# Mutating a minibinder against an AMMECR1 domain-containing protein

The target was an AMMECR1 domain-containing protein from the Parcubacteria group.

Target sequence: MNAPAKLAKMVAEYYVKTQTAPDLSGQQPAELLLQRACYVYLYQKPGQRLRAVFGRPLPQCNNLAQEITANTIAAISQSKHITIRRADLSSISYSVAVLDAVQRINDYHHLDPHRYGLYLLSDQGKTSVILPQRPGIETAQDQFATALRESGINLRQEAISLYRFGVQYYD

Starting binder: DKDFDDLSADELFAVLILYLEGLREGEIDVSAKIRDAVLRSDGTYYVEFSNGVTVSASSKRTSRSGLNFAKSVDRR

Here is the predicted structure of the unmutated complex.
């Protein structure tokens, strides 16, 4: 288990057991000290059924360790799925998607849903995030249509910004 | 003609392409909104931006050629 997934596991177990956030006072590996956005996924073993997920396309914390901690707790506390309990912990696996910095797009040829995610933002604060390799999305057209639908953006009333981002998964 | 509200997802992607080309060519800036868009019966997309710039292009366009920008006299 790599450092991002190991941290997500420790945070999830601590939070489920104590209902409090763990203290990150210990030394963190250097890869966790860079400022990065992430998504944290909790899966049920076997079969990899998604139990919880939370993330944001822009970093909200000073470093990735803090980001993983906050997002793991948010995934558990805001989950639409059945509550994760202590007895569940031994059957949970963790995946962390670490995002590269978002890059603004002004050329549609830079869209590639197999390689890049899409972050769509309006001037009224509506957003959507579509990660790369999302099932059911094969083309840039599919990716944009999905992003537009999920955001609720009205193109007549709202100026939009498009950003792409790469993702590295840790599990 | 198909009005903005009647455009399919595929047709809205064509409108997005024209928006992104307007940004890349410097005809609009990031504050611009798509005031109107239509797919005319001859297969031409026509898009008007909030700064009064318009762009037209064939629905069969496969390159940047055939992209036509113009300014309207009433920019608000």
């Amino acid at each position: 288990m790599n450092a991002p997934a190991k941290l997500a596991k420790m945070v999830a177990e601590y939070y489920v057991k104590t209902q409090t956030a763990p203290d990150l006072s210990g030394q963190q590996p250097a890869e966790l000290l860079l400022q990065r956005a992430c998504y944290v996924y909790l899966y049920q073993k076997p079969g990899q059924r998604l139990r919880a997920v939370f993330g944001r396309p822009l970093p909200q914390c000073n470093n990735l360790a803090q980001e993983i901690t906050a997002n793991t707790i948010a995934a558990i506390s805001q989950s639409k799925h059945i509550t994760i309990r202590r007895a569940d912990l031994s059957s949970i696996s963790y995946s962390v998607a670490v995002l590269d910095a978002v890059q603004r797009i002004n050329d549609y040829h830079h869209l590639d849903p197999h390689r890049y995610g899409l972050y769509l933002l309006s001037d009224q604060g509506k957003t959507s995030v579509i990660l790369p390799q999302r099932p059911g999305i094969e083309t840039a057209q599919d990716q944009f249509a999905t992003a537009l639908r999920e955001s609720g953006i009205n193109l007549r009333q709202e100026a939009i910004s498009l950003y792409r981002f790469g993702v590295q998964y840790y599990d | 003609d198909k009005d903005f509200d009647d455009l399919s997802a595929d047709e809205l992607f064509a409108v997005l392409i024209l928006y992104l080309e307007g940004l890349r060519e410097g005809e609009i800036d990031v504050s611009a909104k798509i005031r109107d868009a239509v797919l005319r019966s001859d297969g031409t997309y026509y898009v008007e931006f909030s700064n009064g710039v318009t762009v037209s292009a064939s629905s069969k366009r496969t390159s940047r050629s055939g992209l036509n920008f113009a300014k309207s006299v009433d920019r608000r």

All structures and binding changes here were predicted by computer, not measured in the lab.

## 1. Y19->W

Y19->W, in the binder's first helix, was predicted to weaken binding. The tyrosine had rested against target I160 and hydrogen-bonded to its backbone. Tryptophan touched target L155, A159 and I160 but lost that bond, so the extra surface apparently did not make up for it.

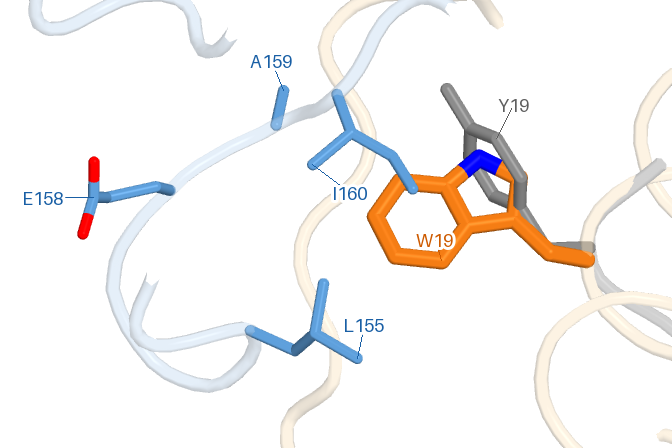
Y19->W near target L155, A159 and I160, with the old side chain gray, the new one orange and target residues blue. Only one of the repeated predictions is pictured each time, with dashes for its possible hydrogen bonds; a bond that most other predictions lack is treated as absent in the text.

## 2. F13->I

The modelled interaction got weaker with F13->I, also in the first helix. Phenylalanine had sat against target L111, A140, Q141 and F144, whereas isoleucine gave no reliable pose. A shorter, branched side chain probably could not cover this largely hydrophobic patch as the flat ring did.

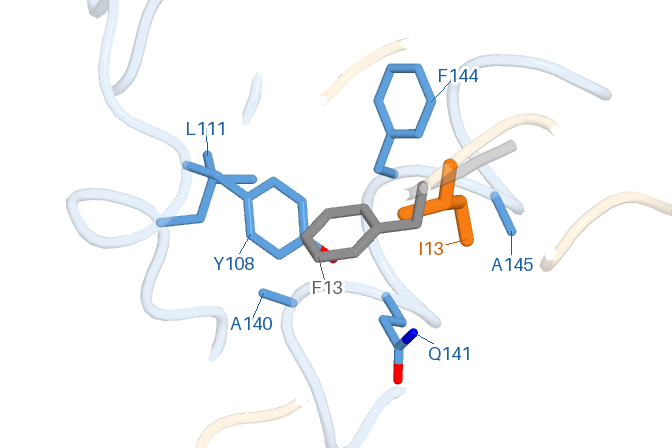
F13->I beside target Y108, L111, A140, Q141 and F144.

## 3. D36->E

D36->E, in the binder's first strand, was predicted to be advantageous and became the running best. Both acids formed a salt bridge with target R156, which the longer glutamate may have reached more comfortably. Elsewhere, binder F13 gained contact with target Y108, while binder V30 left target R104.

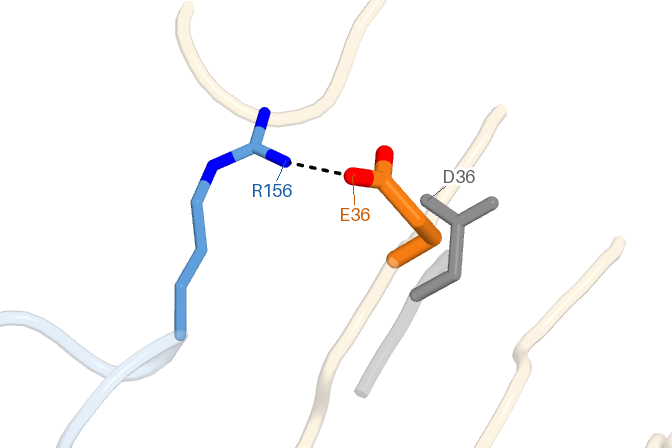
D36->E next to target R156.

## 4. K33->A

K33->A, in a binder loop, was predicted to be very damaging. Lysine had lain along target Q157, E158 and A159 and hydrogen-bonded to the Q157 backbone. With alanine, the binder could not be placed confidently. Lysine's long carbon chain and terminal amine likely suited this target loop in a way a methyl group could not.

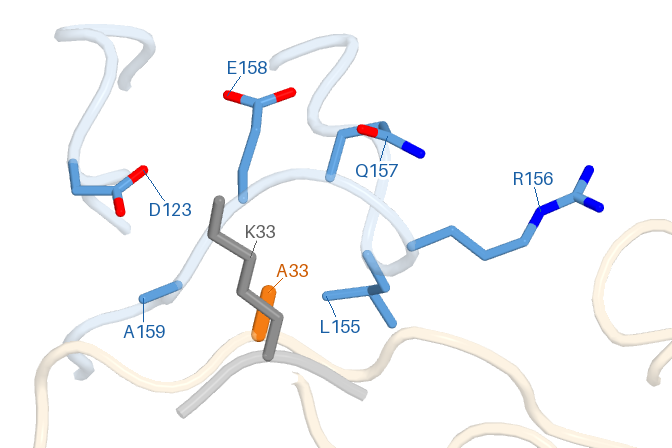
K33->A by target Q157, E158 and A159.

## 5. I34->G

The neighboring loop mutation I34->G was far inferior by the score. Isoleucine's backbone had hydrogen-bonded to that of target L155, and the glycine variant had no dependable pose. Glycine can make the same bond in principle, so added flexibility or lost side-chain support may have unsettled the loop.

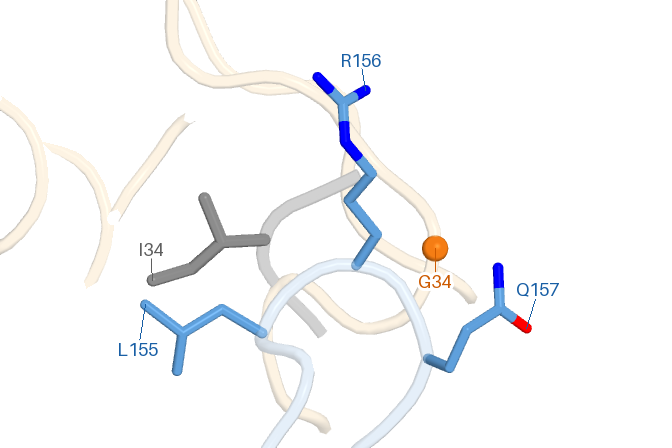
I34->G near target L155, R156 and Q157, with the variant overlaid on the earlier pose.

## 6. L20->F

L20->F, in the first helix, was predicted to strengthen binding and joined E36 in the running best. Leucine had contacted target N106 and Y108, and phenylalanine reached D107 and L162 as well. The broader ring seemed to fill this site better. Binder Y19 stopped packing against target I160 but kept its hydrogen bond.

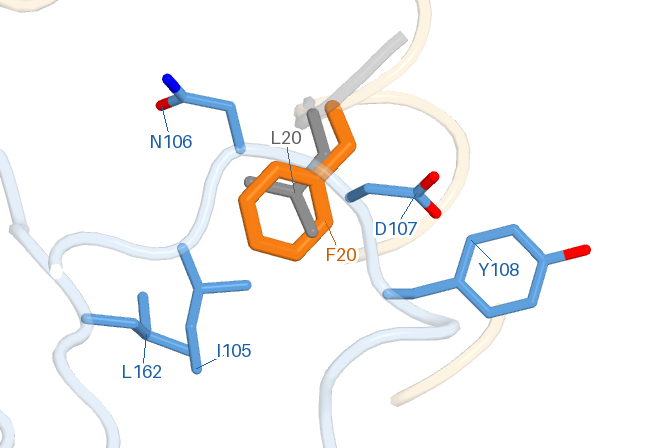
L20->F among target N106, D107, Y108 and L162.

## 7. Y19->L, F20->L and L67->I

With Y19->L, F20->L and L67->I together, the modelled interaction got much weaker. Binder L19 touched target I160 without the hydrogen bond, and binder L20 contacted target I105, N106 and Y108 but not D107 or L162. Loop position 67 lost its faint contact with target Y108.

Binder L12 also left target F144 and L148. New contacts, including a salt bridge from binder R64 to target D107, evidently did not compensate. The reversal at position 20 probably contributed, given variant 6, but the mutations' shares could not be separated.

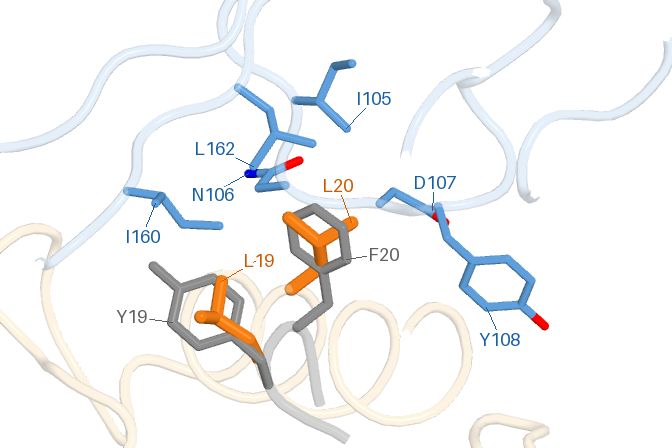
F20->L and Y19->L near target N106, Y108, I160 and L162.

## 8. K33->A

Applied to the running best carrying F20, K33->A was predicted to weaken binding sharply. Alanine still touched target E158 but lost the packing on Q157 and A159 and the hydrogen bond to Q157. Binder I34 gained contact with target L155, apparently a poor replacement for the lysine's reach.

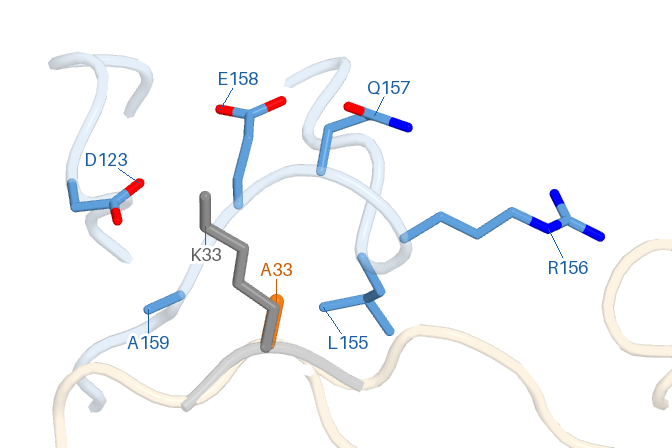
K33->A alongside target Q157, E158 and A159.

## 9. F13->Y

F13->Y was predicted to be harmful. Tyrosine kept the contacts with target Y108, L111, A140 and Q141 and added a hydrogen bond to the Y108 backbone, but lost F144. Accommodating the hydroxyl may have shifted the ring. Together with the isoleucine result, this suggested that the site preferred an aromatic ring with no polar tip.

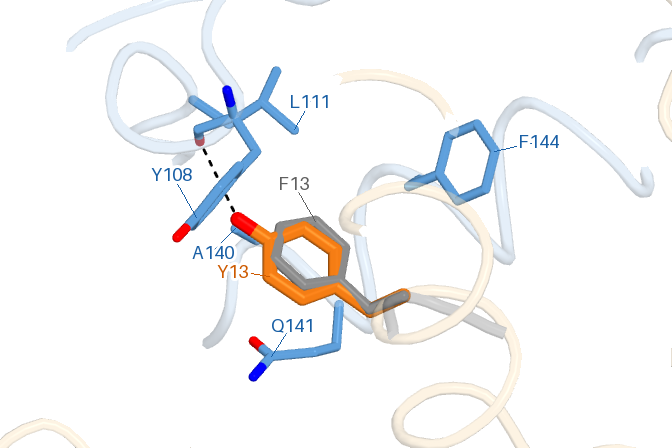
F13->Y amid target Y108, L111, A140, Q141 and F144.

## 10. K33->R

K33->R was inferior to the running best by the score. Arginine kept the positive charge and the packing along target Q157, E158 and A159, but not the hydrogen bond to the Q157 backbone. Its length may explain why it cost less than alanine, while its wide, flat tip perhaps fitted less well than lysine's amine.

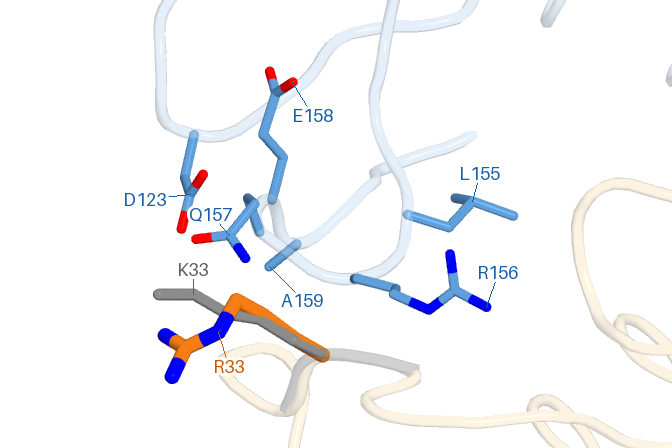
K33->R against target Q157, E158 and A159.

## 11. L12->W

L12->W, in the first helix, was predicted to be highly damaging. Leucine had nestled against target F144, A145 and L148, whereas tryptophan made no lasting contact. The binder shifted, and its F13 lost target Y108, L111 and F144, although binder Y19, F20 and I34 picked up contacts. The indole was probably too bulky to sit against this target helix.

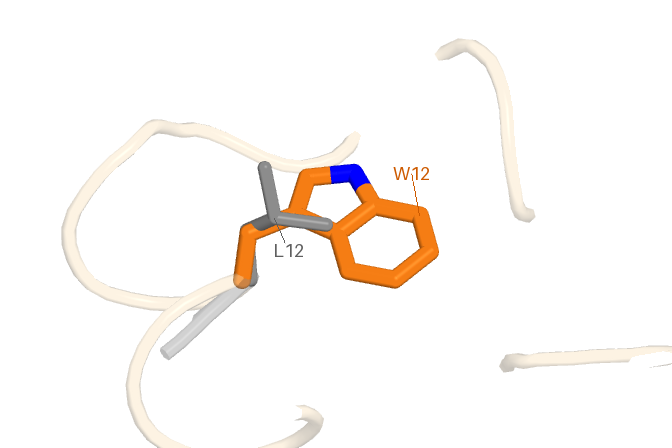
L12->W with the old binder overlaid on the new pose and no target residue near enough to draw.

## 12. S8->N, R35->K and L67->P

The combination of S8->N, R35->K and L67->P was predicted to be helpful, and all three were carried into the running best. Binder loop position 8 had no consistent target contact before or after. Strand position 35 only grazed target R156 with either side chain, and loop position 67 gave up a marginal contact with target Y108. These contacts did not explain the gain, and no single mutation could be credited.

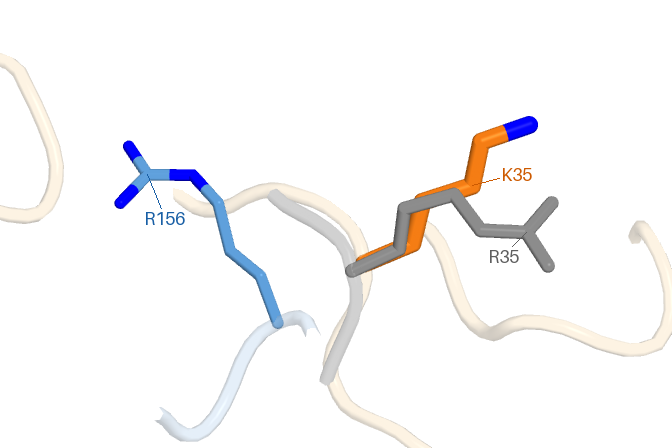
R35->K near target R156.

## 13. K33->A

On the updated running best, K33->A again made the modelled interaction far weaker, and no trustworthy pose emerged. Here the lysine had lain against target Q157, E158 and A159 without the earlier hydrogen bond. That bond was therefore unlikely to be its whole contribution, and its packing or its charge near E158 probably mattered too.

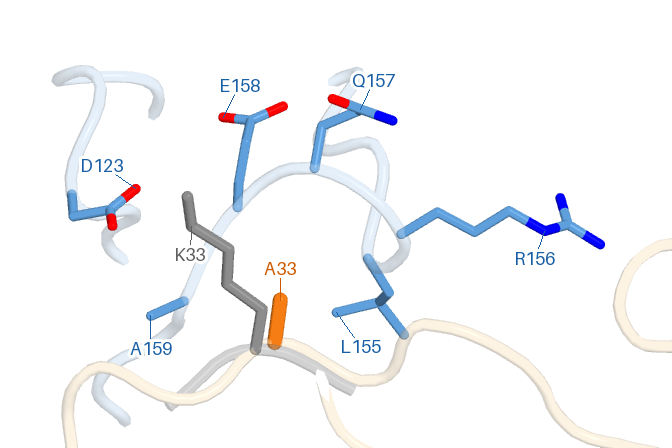
K33->A at the target loop containing Q157, E158 and A159.

## 14. L23->R

L23->R, in the first helix, was predicted to weaken binding greatly. Leucine had made no persistent target contact, yet the arginine variant could not be positioned with confidence. Lost contacts did not account for this. The new charge may have disturbed the binder's own packing or been repelled by nearby target R104.

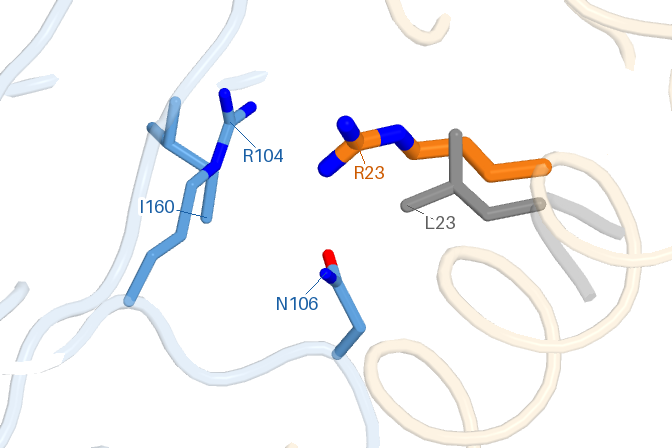
L23->R in the vicinity of target R104, N106 and I160.

## 15. I17->A, F20->L and K33->A

Combining I17->A, F20->L and K33->A gave a variant far inferior by the score. In the first helix, binder A17 lost contact with target Y108, while binder L20 kept only Y108 from the patch phenylalanine had covered. Binder A33 merely brushed the target's L155 to E158 stretch. The pose moved, and binder V30 lost the contact it had regained with target R104.

Because K33->A alone had been very damaging in the predictions, the cost of I17->A remained unknown.

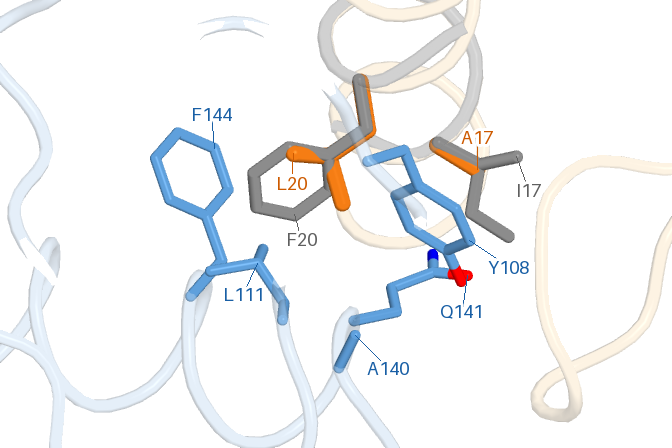
F20->L and I17->A with target Y108, L111 and F144, the old binder overlaid on the new pose.

## 16. F4->L, I17->V and K33->A

F4->L, I17->V and K33->A were jointly predicted to be very harmful. Binder L4, in a loop, still met target L155 and R156, and binder V17 still met target Y108. Binder A33 only skimmed target L155, Q157 and E158, and binder E36 lost its salt bridge with target R156. Removing the lysine could have been enough to explain the result, so the two conservative mutations could not be judged.

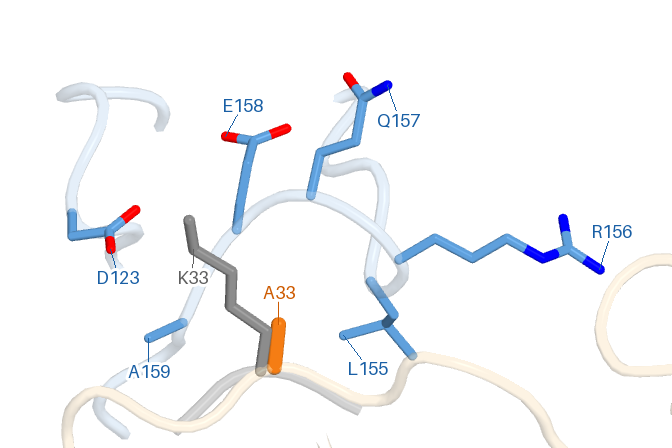
K33->A near target L155, R156, Q157 and E158.

## The best design

Variant 12 was best overall, carrying S8->N, L20->F, R35->K, D36->E and L67->P. It was far superior to the starting binder by the score, and its interface was predicted with confidence.

Final binder: DKDFDDLNADELFAVLILYFEGLREGEIDVSAKIKEAVLRSDGTYYVEFSNGVTVSASSKRTSRSGPNFAKSVDRR

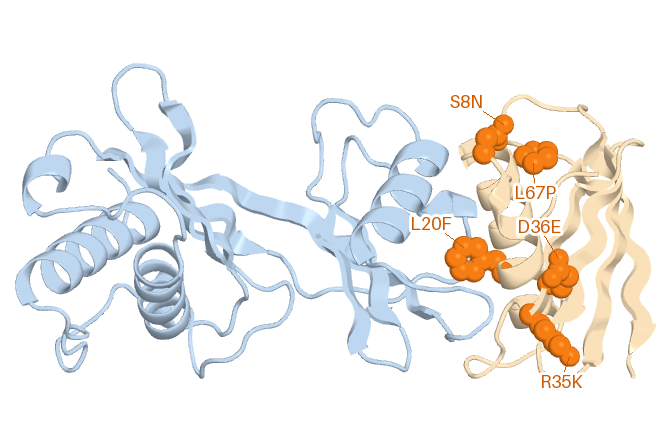
The final complex, with the target pale blue, the binder pale orange and side chains that differ from the start as orange spheres.

## What this target wants from a binder

The predictions favored hydrophobic side chains of the right shape along the binder's first helix. Phenylalanine was preferred at position 13, against target Y108, L111, A140 and Q141, and at position 20, against target I105 to Y108 and L162. Binder L16 covered target F144 and L162, and binder I17 met target Y108, though neither was tested alone. Tyrosine suited position 19, probably through its hydrogen bond to the target I160 backbone.

Along the target's L155 to A159 loop, the predictions favored lysine at binder position 33, isoleucine at 34 with its backbone bonded to target L155, and glutamate at 36 paired with target R156. Binder F4 also packed against target L155 and R156, and binder D5 offered R156 another acidic partner.

The predictions argued most strongly against alanine at binder position 33, glycine at 34, tryptophan at 12 and arginine at 23. Even the similar-looking swaps F13->Y and K33->R were disfavored, so a new hydrogen bond or a conserved charge did not guarantee a good modelled fit.